# Editing a minibinder against a PsbP C-terminal domain-containing protein

Our target was a PsbP C-terminal domain-containing protein from the Chryseobacterium group.

Target sequence: MKFLVLINFLFFAVCFSQKKEFDLDQVSSKDYSIRFDSNYFSRMDGSDQSVILFIKNPNEDYLELLKISVEDVSKHKNMDLQYFSELREYALKDQYKILSKTKGELNGSQYIDFIYEKTTVTGNNKYDFKNFERLYFHQFKIYKIFFNSSKSDYERHFPKIEQILKSFQM

Starting binder: VPEEYKHPVRAIEQLKDLGLIKKGEPFVILKVDNEFAARSKDGLYLVIISGNIAKLKVIRDGKSKEYVVKIKN

This is the structural model for those sequences.
Amino acid sequence: MKFLVLINFLFFAVCFSQKKEFDLDQVSSKDYSIRFDSNYFSRMDGSDQSVILFIKNPNEDYLELLKISVEDVSKHKNMDLQYFSELREYALKDQYKILSKTKGELNGSQYIDFIYEKTTVTGNNKYDFKNFERLYFHQFKIYKIFFNSSKSDYERHFPKIEQILKSFQM
Amino acid sequence: VPEEYKHPVRAIEQLKDLGLIKKGEPFVILKVDNEFAARSKDGLYLVIISGNIAKLKVIRDGKSKEYVVKIKN
């Protein structure tokens, strides 16, 4: 009697875990895949394997989204992650305040993360943006995972962004 | 309106003027790489500009439609 109760409890816990994973939708392209919460994001496929995930409940004055893009850099001799990140950093410093540049590794793949912000003025309105950007280099391709948010919403959204980052496979 | 946004903004406004999407509704737009993403209350937009031609992907009420317009000056 006690043994049967324990078996039923373990089965119930396994069912809950599987149900949570089935709530995630998958983007599968030729060169990468991700999983995302389709209750949080609306998917729009772009060109060249790109995908845009629009946040469903954004700050109304902002376009809050995640975009994955793939750039073929095979025509650029000696391109690697470090060199591309230096070019990217130079370009970002022109328009943004870089808050951090960090290196890491996920599933055996090295990445470089940028967090940056800027304030823009359009007409009588002031907009405060905060961005996250992760770069991978693999087989002569640069993978960019770009997150655009209002500064005020960034922390609220980031757990859902991190879920996508952890699911990324090349 | 910044110069790089004139064409994609014009293209969305042309769809509104033609009655293909709801007119009078404001939208926010952002350049992401070489594409323009936009959102209104009723729709999501992806705009790709090639010269004076705009290709627009629009999602409204869960339905996706594509348009090709010649951008007017």

All the structures and binding changes I describe were computed, not measured.

## Strand 2 and the helix

We began with A38→H in the binder's strand 2, and computed binding went down sharply. A38 had only grazed target F54 and L63, and with histidine there the model found no convincing placement for the binder. Perhaps the ring needed more room than this position offered.

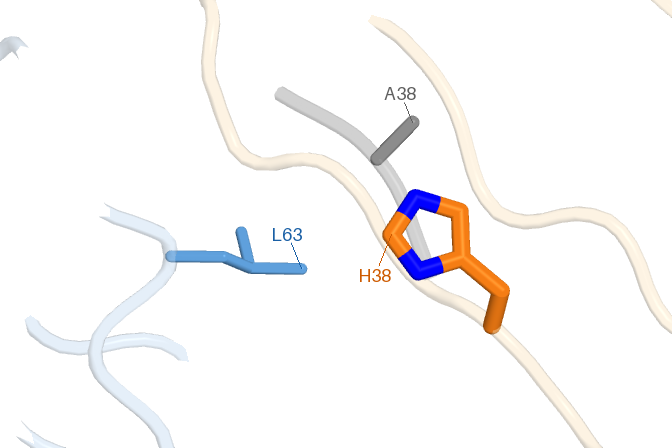
A38→H near target L63, overlaid on the earlier pose, with the old side chain gray, the new one orange and target residues blue. Throughout, dashed lines are the polar contacts of just the one model drawn; the description keeps to bonds found in a majority of the models.

Next came Y5→L, in the binder's first helix, which was predicted to be deleterious. Neither residue kept steady contact with the target, so the contacts leave this unexplained.

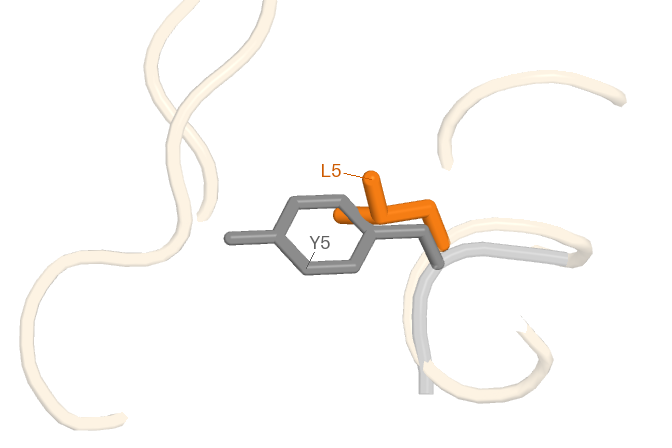
Y5→L, with no target residue close enough to draw.

Back in strand 2, A37→L outperformed the template, our best design so far, in silico. Alanine had reached only target F54, while leucine also met I52 and L65. The longer side chain probably covered this hydrophobic patch more fully. This mutant became the template.

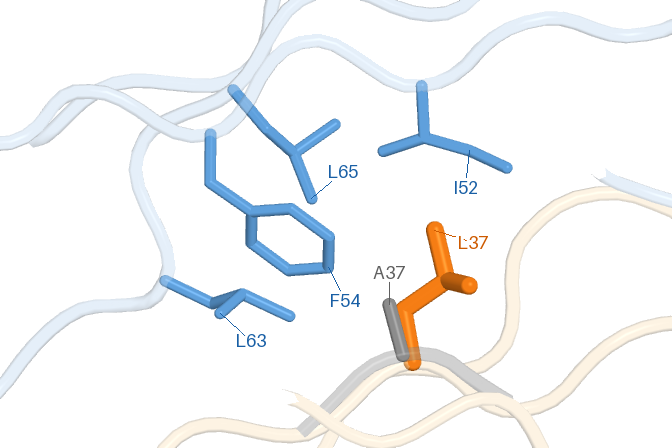
A37→L with target I52, F54, L63 and L65.

## Around target M44 and F54

In the binder's strand 3, L46→I ranked far worse. Leucine had rested against target M44. Isoleucine kept that contact and added I52, and binder K57 now touched M44 too. Those contacts do not explain the drop, though branching close to the backbone may have fitted poorly here.

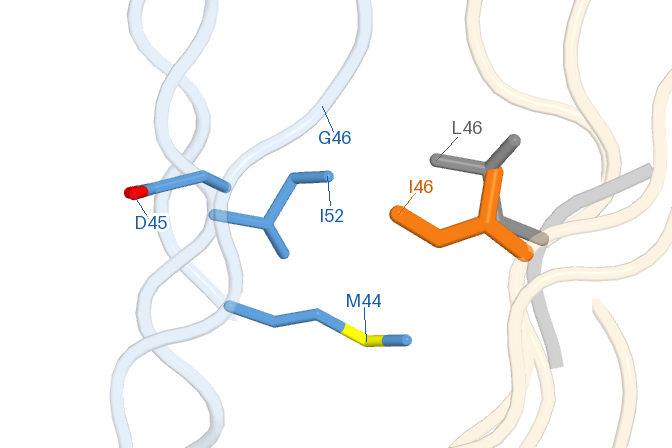
L46→I with target M44, D45, G46 and I52.

The loop edit L44→Y was predicted to be neutral. Like leucine, tyrosine lay against target F54, and it also reached S42, while binder K57 picked up target M44. The added contact brought no evident benefit, and we kept leucine for the next mutant.

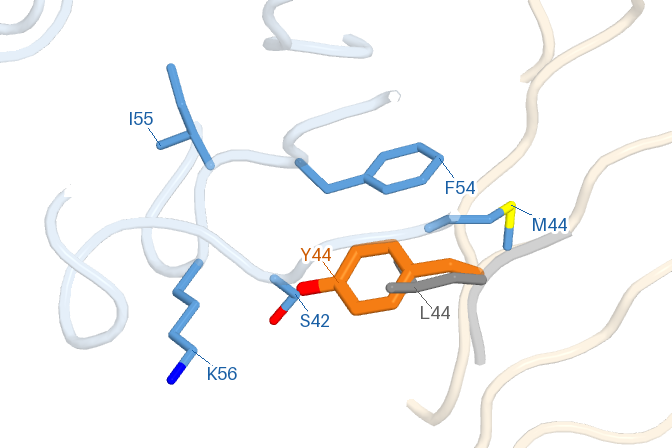
Binder L44→Y with target S42, M44, F54, I55 and K56.

With R39→K and L46→N together, computed binding fell. Binder R39 had leaned on target P58 and hydrogen-bonded to the backbone of E60 and Y62, whereas lysine retained only P58. N46 still touched target M44, but put a polar amide beside a greasy side chain. Binder E35 also lost its hydrogen bonds to target S47. Either edit could have been responsible.

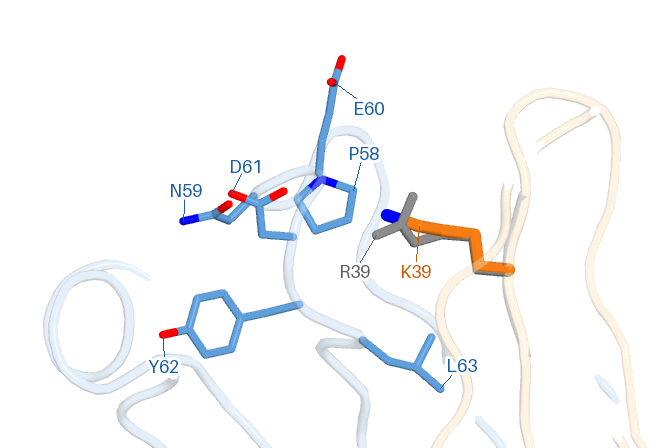
R39→K with the target loop from P58 to L63.

## Strand 1 and its neighbors

The pair V28→E and V32→Y underperformed by a wide margin in silico, and no reliable pose emerged. Binder V28 had sat against target D61 and L63, so glutamate may have been repelled by the aspartate. V32 had nestled against target K67 and F146, with a backbone hydrogen bond to K67, and tyrosine may have crowded that close approach. We could not separate the two effects.

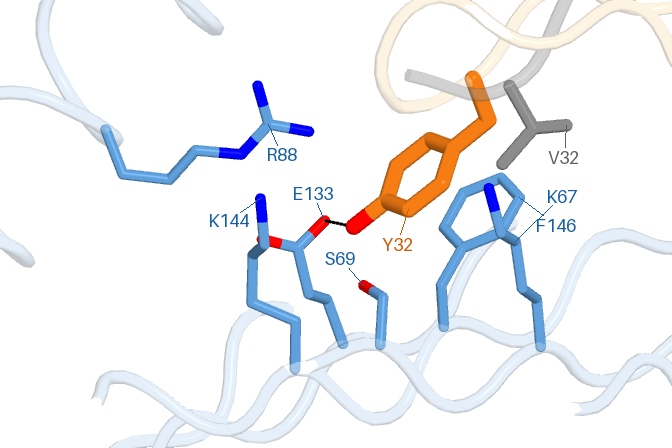
V32→Y with target K67, S69, R88, E133, K144 and F146.

L30→S with E35→W was predicted to be strongly deleterious, again without a trustworthy pose. Binder L30 had contacted target L63 and N148, while E35 had hydrogen-bonded to S47 and formed a salt bridge with K67. Serine offers little nonpolar surface and tryptophan has no negative charge, so both were plausible culprits.

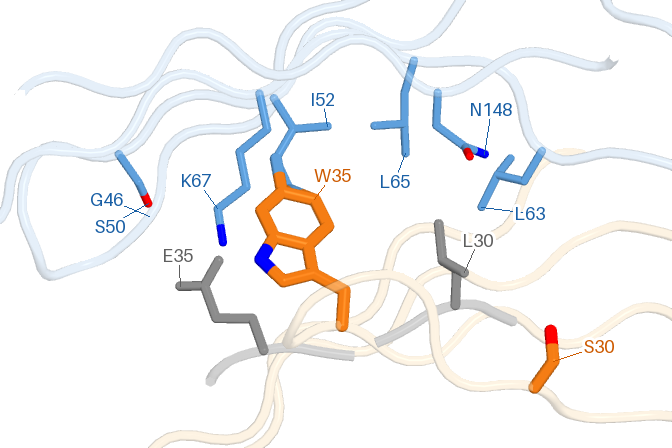
L30→S and E35→W with target G46, S50, I52, L63, L65, K67 and N148.

Then came Y5→L with L30→M, and computed binding went up. Binder position 5 still had no lasting target contact. Methionine met target L63 and N148, just as leucine had, and binder K57 gained contact with target M44. Since Y5→L alone had ranked worse on an earlier template, the flexible methionine was the likelier contributor, but it was never tried by itself. Both edits went into the template.

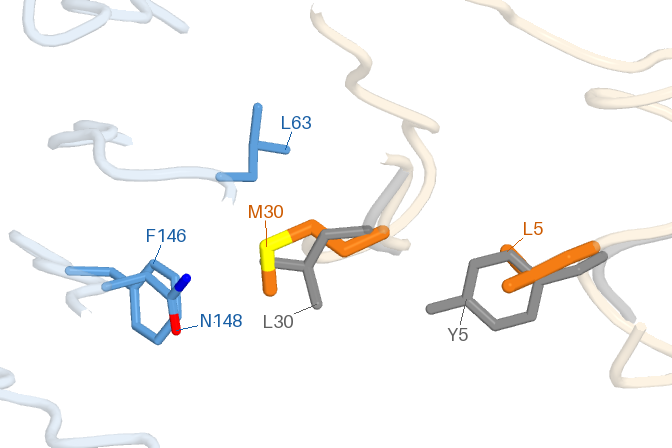
L30→M and Y5→L, with target L63, F146 and N148.

At that same strand 1 position, M30→K ranked far worse. Lysine stayed against target N148 and even hydrogen-bonded to it, but lost L63. I would infer that the hydrogen bond could not repay the loss of hydrophobic contact and the cost of partly burying a charge.

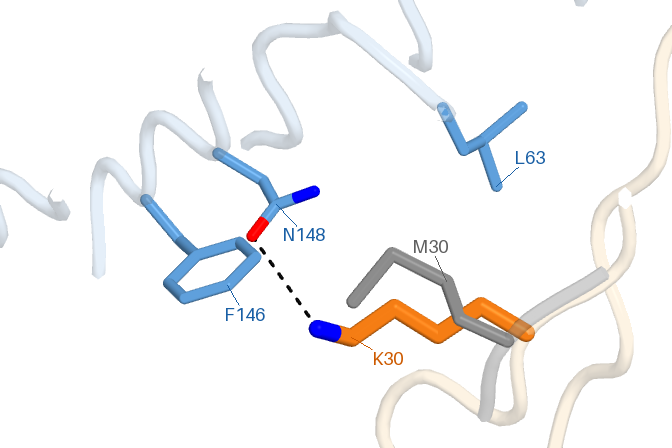
M30→K with target L63, F146 and N148.

## The middle of the binder's sheet

Combining L37→I and R39→S sent computed binding steeply down. Isoleucine kept leucine's partners, target I52, F54 and L65. Serine merely brushed L63, giving up arginine's contact with P58 and its hydrogen bonds to the backbone of N59, E60 and Y62. A new salt bridge from binder K41 to target E60 apparently fell short of compensating. The contacts pointed toward the lost arginine, although isoleucine's different shape may also have mattered.

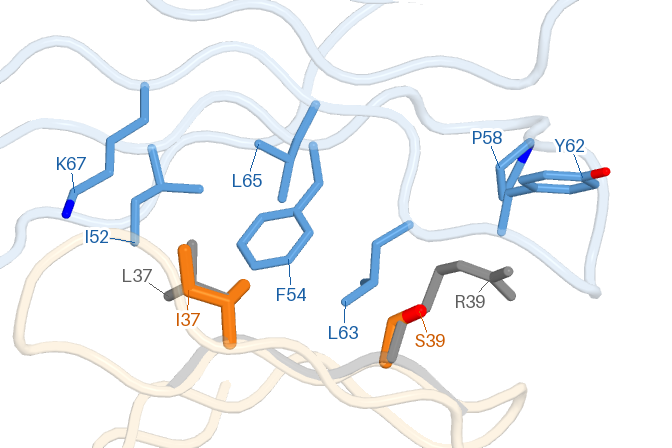
L37→I and R39→S with target I52, F54, P58, Y62, L63, L65 and K67.

A38→S together with I59→L underperformed heavily in silico. Serine, like alanine, hardly reached target F54 and L63. In the binder's strand 4, I59 had pressed against target M44, whereas leucine only skimmed S42, R43 and M44. Looser packing there, or a poorly tolerated hydroxyl at position 38, could have accounted for the result.

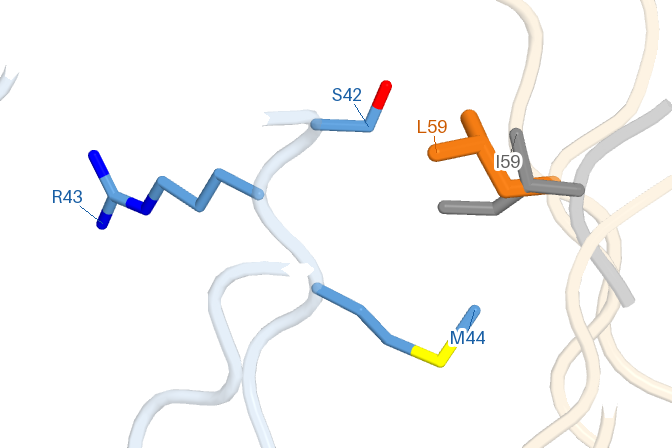
I59→L with target S42, R43 and M44.

Trimming strand 3 with I48→V left computed binding essentially unchanged. Isoleucine had made only glancing contact with target S47, and valine made none consistently, so there was probably little to lose. Binder K57 also slipped off target M44. The template kept its isoleucine.

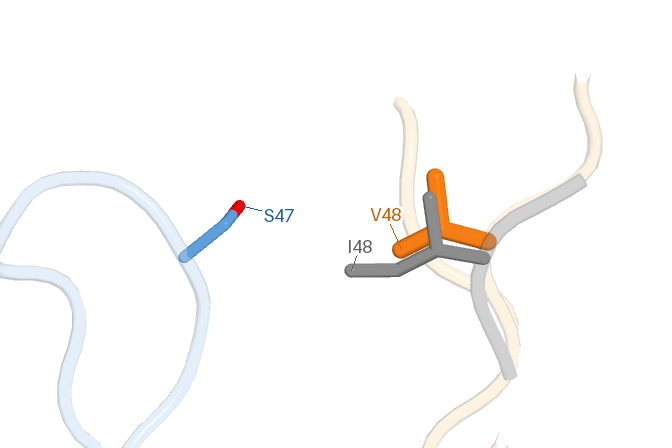
I48→V with target S47.

## Binder positions 44 and 46

The loop edit L44→K was predicted to be beneficial. Leucine had touched target F54, yet lysine had no steady target partner. Elsewhere, binder V28 gained target Y62, M30 gained F146, and K41 formed a salt bridge with D61. Meanwhile, binder L37 lost target F54, I59 lost M44, and K57 lost its hydrogen bond to the D45 backbone. The benefit may therefore have been indirect, through a shift in how the binder sat. We carried this edit forward.

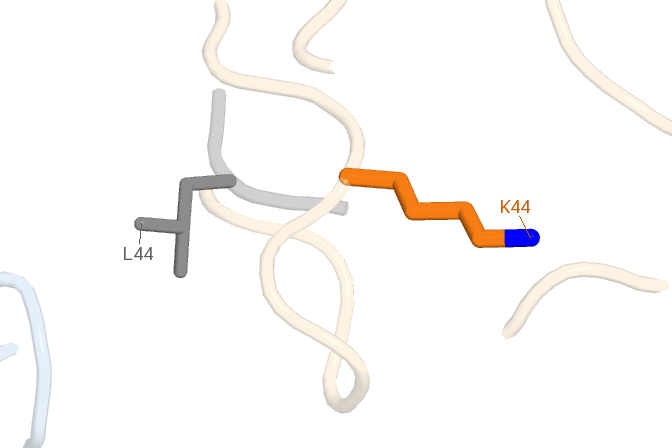
L44→K, with the old binder overlaid on the new pose and no target residue close enough to draw.

In strand 3, L46→W ranked worse. Leucine had spanned target M44 and F54, while tryptophan left M44 for F54 and K56. Binder L37 and I48 gained target F54, and K57 hydrogen-bonded to S42. However, binder M30 lost target F146, V32 lost its backbone hydrogen bond to K67, and E35 lost its hydrogen bond to S50. The bulky ring may have tilted the binder away from those partners.

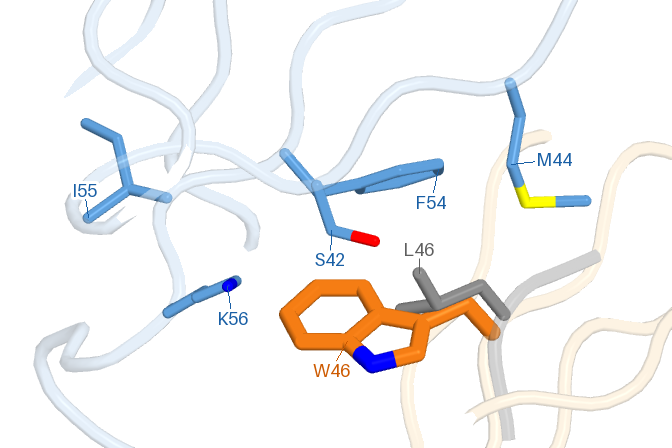
L46→W with target S42, M44, F54, I55 and K56.

## What this target wants

The best design was the template carrying Y5→L, L30→M, A37→L and L44→K. It ranked far better than the starting binder, and its interface was predicted with confidence.

Final binder: VPEELKHPVRAIEQLKDLGLIKKGEPFVIMKVDNEFLARSKDGKYLVIISGNIAKLKVIRDGKSKEYVVKIKN

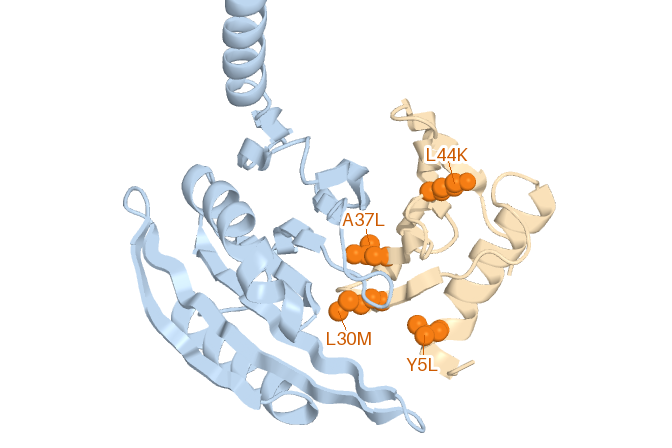
The final complex, with the target pale blue, the binder pale orange and the changed side chains as orange spheres.

So what did the predictions favor? First, hydrophobic side chains of moderate size over the target's sheet: binder L37 against target I52 and L65, L46 against M44 and F54, and M30 against L63, F146 and N148. Compact valines sat alongside, V28 by target D61, Y62 and L63, and V32 by K67 and F146.

Second, they favored keeping polar partners around that patch, though these were edited only in pairs or not at all. Binder D33 paired with target K67 and K144, and E35 with K67, S47 and S50. Binder R39 hydrogen-bonded to the backbone of the target's N59–Y62 loop, where neither lysine nor serine had replaced those bonds. Binder K41 met target D61, while K55 and K57 reached the backbone of D45 and R43. At binder position 44, lysine was preferred despite having no steady contact.

Finally, the predictions argued against histidine at binder position 38, lysine at 30, and isoleucine or tryptophan at 46. Extra contacts were no guarantee of better computed binding, and each side chain had to be judged by what happened across the whole interface.